# Mutating a minibinder against a gammaproteobacterial signal transduction protein

Target sequence, possibly one domain of the protein: MRVDEVMTRNVRTATTETRLEEVAAVMCLNRLSGLPVVDGDDRLVGFVAERDILHYLFPSLDDLMENSGIRDFEQMEQQYGATLGLTVTDVMHKGVVSVSPDTPLLRATSVMVRHKFRRIPVADADGQLVGIVSIGDIHKALFKHNLLNSQQRRAA

Starting sequence of the 63-residue binder: SLAEALYALYEEFFENESPFAPFLKKTNFEDFDFNADDFTDEQEEILLKMFELMIEYLEKQQQ

In silico complex, binder last:
């Protein structure tokens, strides 16, 4: 089996001009932990994870504790106001690891295991994003294939 | 090839004598619905660990 046989083709993405607050809303509403980032030609240019956004929108508790003597709500409002102007390109990971649509499914699994990815973007030879595949999608495809083979062995 | 070996090991994983039986006992695989349509993030981490163990096993067999 190949990646293109199991990948999701209608991938929810961010663009290079998408603001952080929009990305956070998309992730929250869709229960996503990360989004591929594409340019105007749908070329895969980055990936943004939920933790990257949370770092910018909500300063770490450690930072607040270190400055508790002078920390006030006005300072927090200024920090929030500053992050509203940021785009996904300000926080995204560049150098994205991807697989091709013709990659054998278990080869893609090996890549995902090595990088500890639960999901990996699928890009064509031109670098355009054509899909996304999850480790759950891979398992589901292999499990159904294994179940059908087991039934055929019993019938013989 | 590695892919063919991994597929064969995946089939064996759900049979009576699996090299991963100790792993299944130490995790909540007893309640895991392998035929589910969707998996939570936690369930996908478990699946990722399962494939990691299978790959490591196969790599050791090819020393």
């Amino acid at each position: 089996m190949r990646v293109d046989e199991v990948m999701t083709r209608n991938v929810r993405t961010a663009t290079t001009e998408t603001r952080l607050e929009e990305v956070a809303a998309v992730m929250c509403l869709n229960r996503l932990s990360g989004l591929p980032v594409v340019d105007g030609d749908d070329r895969l240019v980055g990936f943004v994870a939920e933790r990257d956004i949370l770092h910018y929108l909500f300063p770490s508790l450690d930072d607040l504790m270190e400055n508790s003597g002078i920390r006030d709500f006005e300072q927090m409002e200024q920090q929030y106001g500053a992050t509203l102007g940021l785009t996904v390109t300000d926080v995204m990971h560049k150098g994205v690891v991807s697989v091709s649509p013709d990659t054998p499914l278990l080869r893609a699994t090996s890549v995902m295991v090595r990088h500890k990815f639960r999901r990996i973007p699928v890009a064509d030879a031109d670098g355009q994003l054509v899909g996304i595949v999850s480790i759950g999608d891979i398992h589901k495809a292999l499990f159904k294939h294994n179940l059908l083979n087991s039934q055929q062995r019993r019938a013989a | 090839s590695l892919a063919e070996a991994l597929y064969a090991l995946y089939e064996e994983f759900f049979e009576n004598e699996s090299p991963f039986a100790p792993f299944l006992k130490k995790t909540n695989f007893e309640d895991f619905d392998f035929n589910a349509d969707d998996f939570t993030d936690e369930q996908e981490e478990i699946l990722l660990k399962m494939f990691e163990l299978m790959i490591e096993y196969l790599e050791k067999q090819q020393q």

The site on the target combines a hydrophobic surface (Leu106, Val113, Ile135, Leu142, Phe143) with His139 and several basic residues, including Arg107, Lys116, Arg118 and Arg119. The binder covers it with helix 1, helix 3 and a loop that includes residues 34 to 39. Every residue named here with a number above 100 is the target's, and the rest are the binder's.

All structures and outcomes come from computational prediction, not experiment. Each trial mutates the template, the best design so far, and is compared with it.

## Trial 1: A3D, E11N, E15N

All three positions lie in binder helix 1. Ala3 grazes the target's Leu106, Glu11 rests on Asn146 and forms a salt bridge with Arg153, and Glu15 has no stable contact.

Predicted binding is improved, and this variant becomes the template. Asp3 packs against Leu106 and Arg107 and pairs with the arginine's positive charge. Asn11 gives up the Arg153 bridge, while Asn15 stays free. The new ion pair is a plausible source of the gain, though the three mutations are not separated.

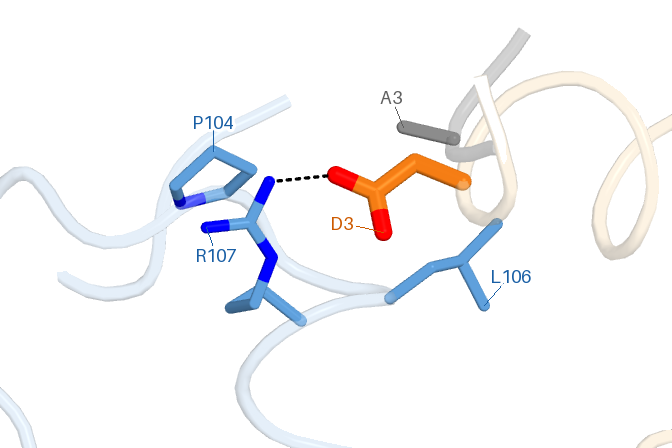
A3D beside Leu106 and Arg107, with the old side chain in gray, the new one in orange and target residues in blue. The close-ups each come from a single predicted structure, whose polar contacts are dashed; the text goes by what most predictions agree on, which may be fewer bonds.

## Trial 2: A36D, L48M, E52W

Ala36, in the loop, brushes the target's Lys140. In helix 3, Leu48 sits among Met112, Val113, Lys116, Phe117 and Ile135, and Glu52 touches Val113 and pairs with Lys116.

The combination reduces predicted binding. Asp36 finds no partner, Met48 trades Met112 for Arg118, and Trp52 lies against Val113 and Arg114. The Lys116 and Asp3–Arg107 salt bridges both disappear, which may outweigh the new packing.

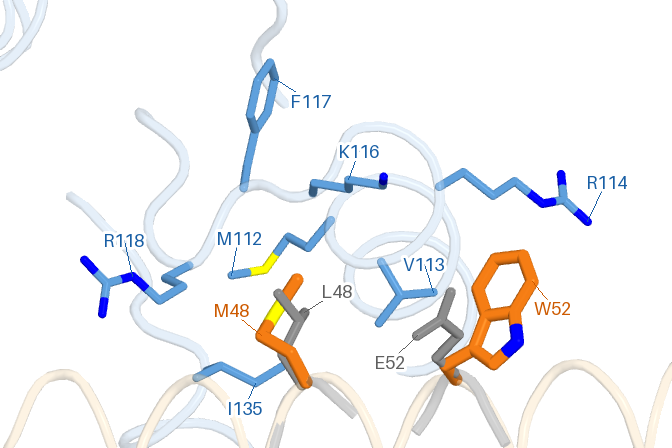
L48M and E52W with target residues Met112 to Arg114, Lys116 to Arg118, and Ile135.

## Trial 3: N35M, E44M, L48R

The loop's Asn35 touches the target's Phe143. Glu44, in helix 3, packs on Arg118 and Ile135, pairs with Arg119, and hydrogen-bonds to Ser134 and the Gly136 backbone. Leu48 occupies its largely hydrophobic patch.

Predicted binding is sharply reduced. Met35 still reaches Phe143, but Met44 touches only Arg118 and Arg48 only Lys116. Removing a carboxylate and adding a positive charge probably both suit this basic region poorly.

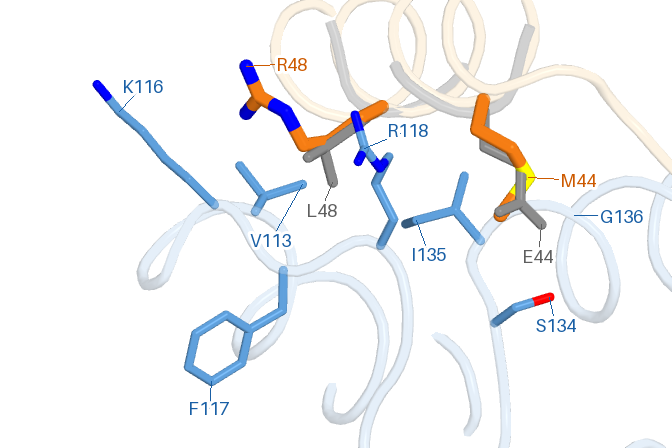
L48R and E44M near Val113, Lys116 to Arg118, and Ser134 to Gly136.

## Trial 4: Y7L

Tyr7, in helix 1, lies against the target's Leu106 and Leu142 and hydrogen-bonds to His145.

With this single mutation, predicted binding is improved, and Leu7 joins the template. It touches only Leu106, so the contacts alone do not explain the gain. Leucine favors helices and may fit beside Leu106 more comfortably than the large ring.

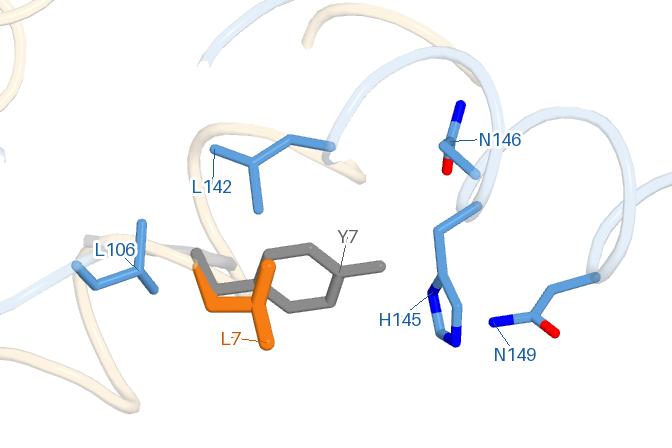
Y7L near Leu106, Leu142 and His145.

## Trial 5: D3N, D37V, E44Q

Asp3 pairs with the target's Arg107, and the backbone of loop residue Asp37 hydrogen-bonds to Lys140. In this template, Glu44 bridges to both Arg118 and Arg119 and bonds to Ser134.

The result is a large reduction in predicted binding. Val37 keeps the backbone bond, but Asn3 leaves Arg107 and Gln44 retains only packing on Arg118 and Ile135. Amides resemble the acids in shape while lacking their charge, so the lost ion pairs are a likely cause.

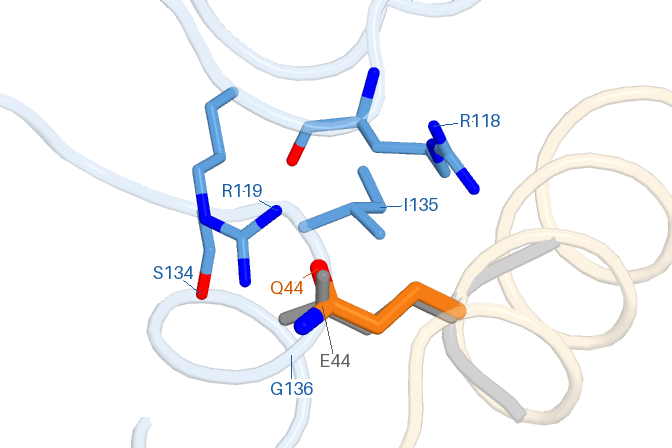
E44Q beside Arg118, Arg119 and Ser134 to Gly136.

## Trial 6: E45D

Glu45, in helix 3, packs against the target's Arg118 and forms a salt bridge with it.

Predicted binding is essentially unchanged, so the template keeps Glu45. The shorter aspartate makes the same contacts, suggesting that either acid can reach. Nearby, Glu44 loses its bridge to Arg118 while Asp41 gains a backbone hydrogen bond to it.

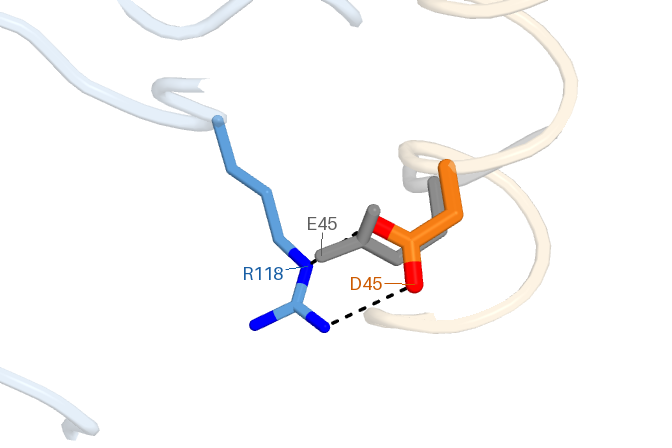
E45D next to Arg118.

## Trial 7: N11L, E44D, E52Y

Asn11 only skims the target's Asn146, Glu44 holds its two arginines and Ser134, and Glu52 rests on Val113.

Together these mutations reduce predicted binding. Leu11 packs on Asn146 and Tyr52 stays on Val113. Asp44 keeps the Arg119 bridge and bonds to the Gly136 backbone, but loses the Ser134 bond and the Arg118 bridge. Reach may matter here as well as charge, although the other mutations could contribute.

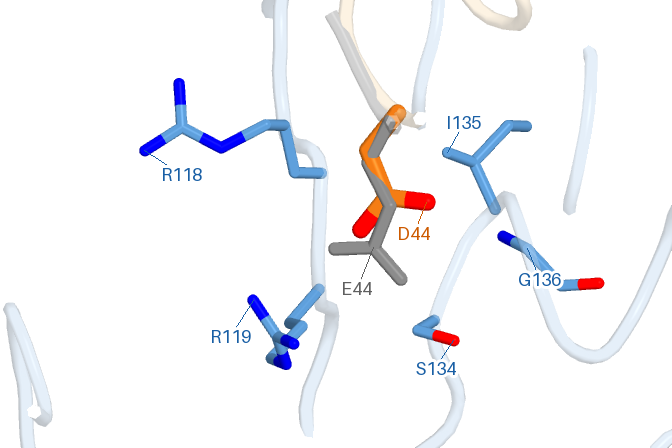
E44D among Arg118, Arg119, Ser134 and Gly136.

## Trial 8: F34Y, E44H, I55F

Phe34, in the loop, packs on the target's His139 and Phe143 and hydrogen-bonds to His139 through its backbone. Glu44 engages Arg118, Arg119 and Ser134, while Ile55 in helix 3 covers Ser110 and Val113.

Predicted binding is reduced. Tyr34 keeps both packing partners and Phe55 adds Thr109, but His44 makes no salt bridge or hydrogen bond. The missing carboxylate is again a reasonable suspect.

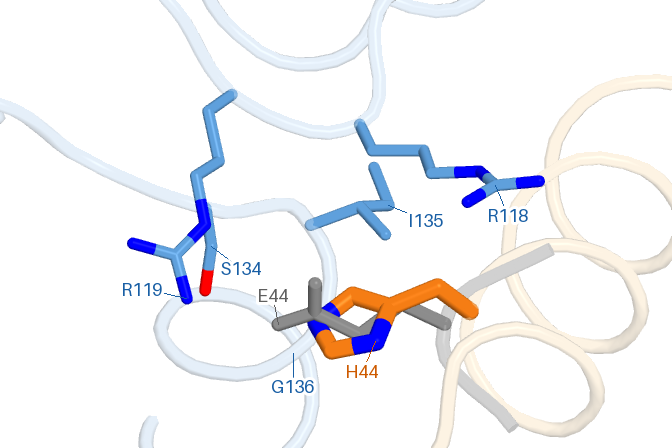
E44H with Arg118, Arg119, Ser134 and Ile135.

## Trial 9: F34Y, F39L, L48M

Two loop rings flank the target's His139: Phe34 also touches Phe143, and Phe39 also touches Gly136 and Lys140. Leu48 sits in the patch around Val113.

This time predicted binding is greatly reduced. Tyr34 and Leu39 make only glancing contacts, and Met48 again exchanges Met112 for Arg118. Since Tyr34 stays packed in trial 8, changing both rings at once may be what loosens the loop.

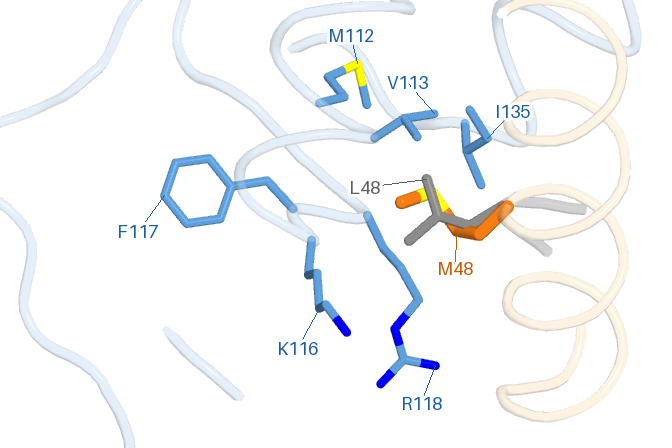
L48M surrounded by Met112, Val113, Lys116 to Arg118, and Ile135.

## Trial 10: Y10R, L48I, E52F

Tyr10, in helix 1, packs against the target's His139, Leu142 and Phe143, hydrogen-bonding to His139 and to the backbones of His139 and Phe143. Leu48 and Glu52 share Val113.

Predicted binding is severely reduced, and the binder cannot be placed reliably, so new contacts are unknown. Arginine would be a poor substitute for a ring on this hydrophobic surface, but any of the three mutations could contribute.

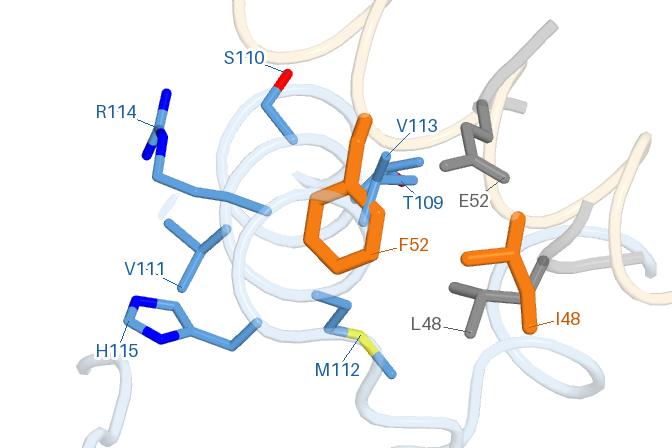
L48I and E52F near Thr109 to His115, with the variant overlaid on the template's pose.

## Trial 11: D3E

Asp3 touches the target's Leu106 and Arg107, forming a salt bridge with the latter.

Lengthening it leaves predicted binding effectively unchanged, and Asp3 stays. Glu3 reproduces every contact, presumably because the flexible arginine can meet either acid.

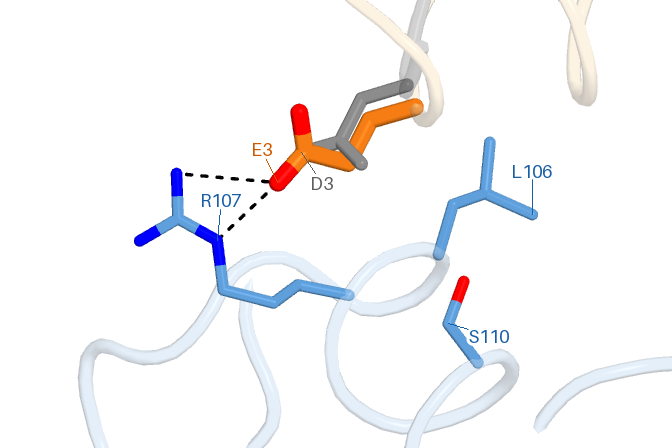
D3E beside Leu106, Arg107 and Ser110.

## Trial 12: F14V, P22E, E45D

Phe14, in helix 1, packs on the target's His139 and Phe143. Pro22, in helix 2, has no lasting target contact, and Glu45 pairs with Arg118.

Predicted binding is improved, and all three mutations enter the template. Val14 touches Phe143 and Asn146, Glu22 remains out of contact, and Asp45 keeps the salt bridge. E45D is neutral alone, which points toward the other two. Valine might ease crowding near His139, or replacing proline might steady helix 2.

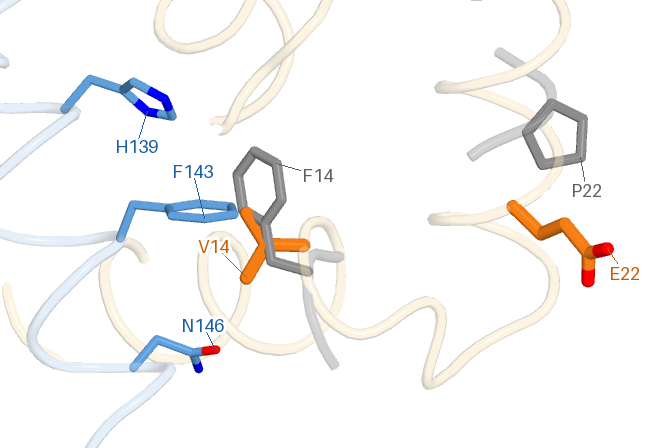
Close-up of F14V and P22E, with His139, Phe143 and Asn146 drawn.

## Trial 13: F39I

The loop's Phe39 now lies against the target's His139 and Lys140.

Isoleucine here reduces predicted binding. It touches Gly136 and Lys140 but misses His139, and Tyr10 also stops packing on that histidine. As with Leu39 earlier, an aliphatic side chain seems unable to replace the broad, flat ring.

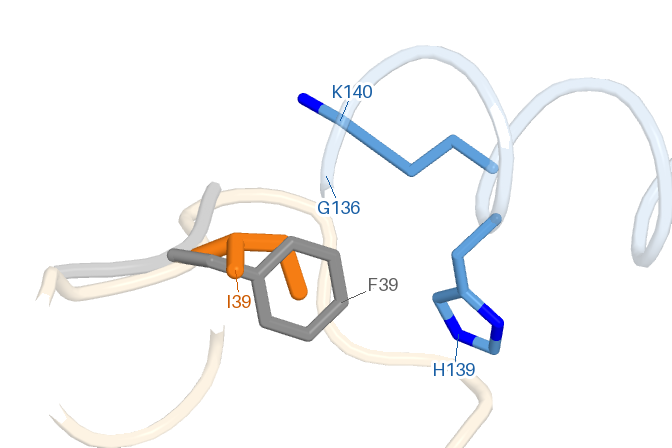
F39I beside Gly136, His139 and Lys140.

## Trial 14: D3E

This mutation returns on the updated template, where Asp3 still contacts the target's Leu106 and pairs with Arg107.

Predicted binding is once more about the same, and the template retains Asp3. Glu3 preserves the packing and the bridge, supporting the idea that side-chain length matters little here.

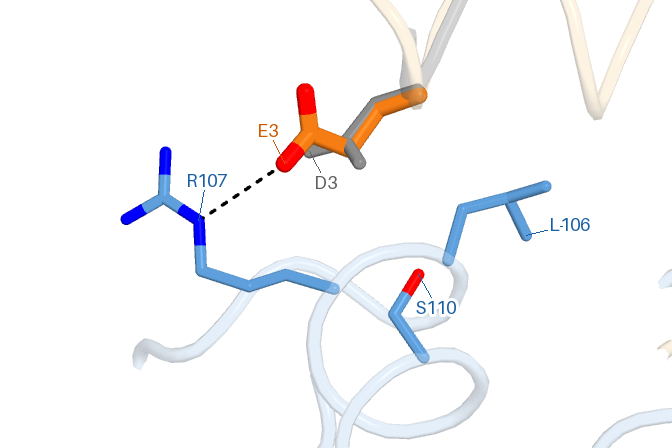
D3E with Leu106, Arg107 and Ser110.

## Trial 15: N15S, E44I, D45F

Asn15 lightly touches the target's Asn146, Ser150 and Arg153. Glu44 binds Arg119, Ser134 and the Gly136 backbone, and Asp45 pairs with Arg118.

Predicted binding is strongly reduced, with no dependable model of the complex. Two hydrophobic side chains replace the acids facing the arginines, probably leaving those charges poorly compensated.

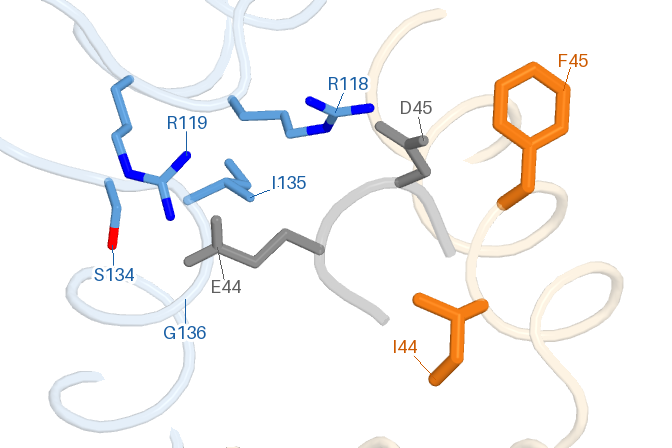
E44I and D45F near Arg118, Arg119 and Ser134, with the variant superimposed on the template's pose.

## Trial 16: F39K, E44P, F51S

Phe39 covers the target's His139 and Lys140, and Glu44 sits in its polar network around Arg119. Phe51, in helix 3, packs on Thr109, Ile135 and Leu142.

A steep reduction in predicted binding follows, and the binder's position is uncertain. Each mutation offers a possible cause: lysine brings like charge toward Lys140, proline removes an acid and can distort the helix, and serine leaves hydrophobic surface uncovered.

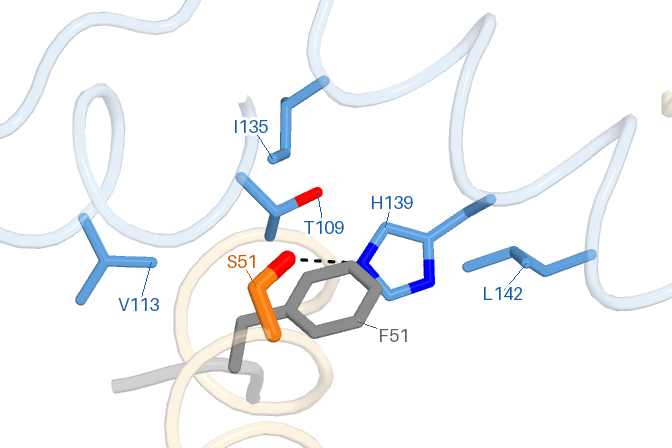
F51S near Thr109, Ile135, His139 and Leu142.

## Trial 17: D41G, L47K, F51L

In helix 3, Asp41 holds the target's Arg118 through a salt bridge and a backbone hydrogen bond. Leu47 packs on Ile135 and His139, and Phe51 on Thr109, Ile135 and Leu142.

Predicted binding is much reduced, again without a trustworthy pose. Losing an acid, placing a charge against Ile135 and shrinking Phe51 may each play a part.

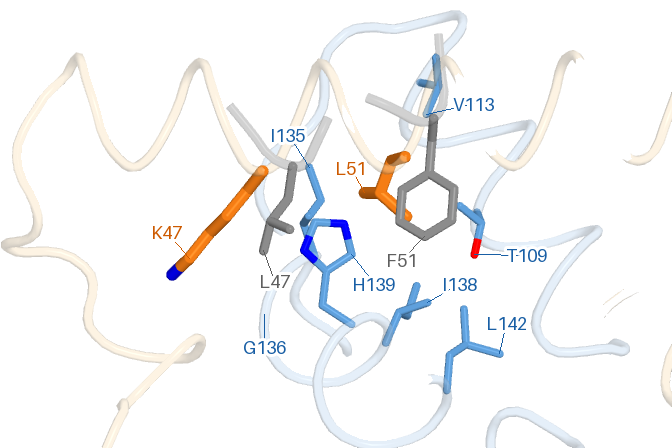
F51L and L47K around Thr109, Ile135, His139 and Leu142.

## Trial 18: D3V, F34Y, D45E

Asp3 pairs with the target's Arg107, Phe34 packs on His139 and Phe143, and Asp45 pairs with Arg118.

Predicted binding is heavily reduced, and the binder shifts on the target. Val3 makes no stable contact, Leu6 and Leu7 leave Leu106, and Tyr34 keeps His139 but loses Phe143. Glu45 retains its bridge. Because both acids work at position 45, D3V and F34Y are the likelier causes.

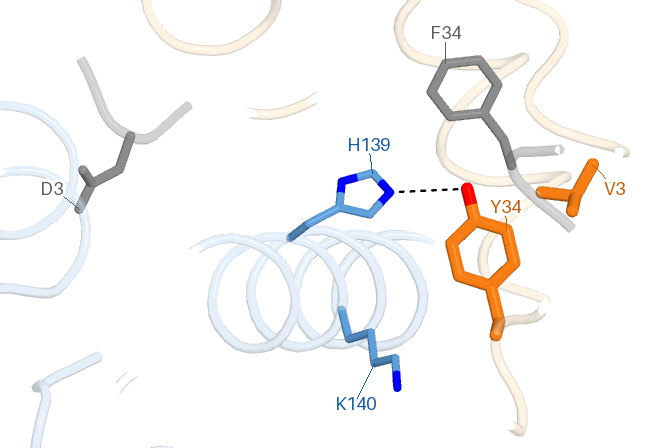
F34Y and D3V, with His139 and Lys140 drawn and the template overlaid on the variant's pose.

## The final design

The best design overall is the variant from trial 12: SLDEALLALYNEFVNNESPFAEFLKKTNFEDFDFNADDFTDEQEDILLKMFELMIEYLEKQQQ

It carries A3D, Y7L, E11N, F14V, E15N, P22E and E45D. Its interface is confidently modelled, and its predicted binding is greatly improved over the start.

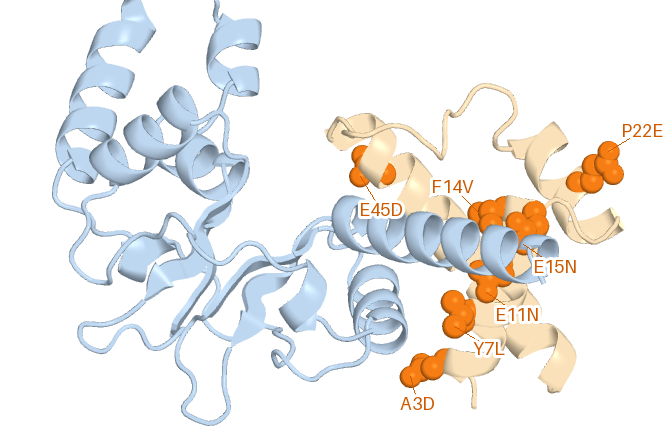
The final complex, with the target in pale blue, the binder in pale orange and side chains that differ from the start as orange spheres.

## What this target wants from a binder

The predictions favor acids facing the target's arginines. Aspartate or glutamate serves at binder position 3, opposite Arg107, and at 45, where it joins Asp41 on Arg118. Position 44 appears to want glutamate, which reaches Arg119, Ser134 and Gly136. Every variant replacing it fares worse, although each also carries other mutations.

Around the target's His139, the predictions favor the rings of Tyr10, Phe34 and Phe39, with direct evidence from a single mutation only for Phe39. Leu47, Leu48, Phe51 and Ile55 supply hydrophobic packing across the surface around Val113 and Ile135. More bulk is not always preferred: leucine outperforms tyrosine at position 7 beside Leu106, and the best design has valine at 14.

The models argue against neutralizing the acids that meet the arginines, adding positive charge to the hydrophobic face, shrinking Phe39 or Phe51, and putting tyrosine at 34. Most of these cautions rest on combined mutations, so they identify risky regions more firmly than individual substitutions.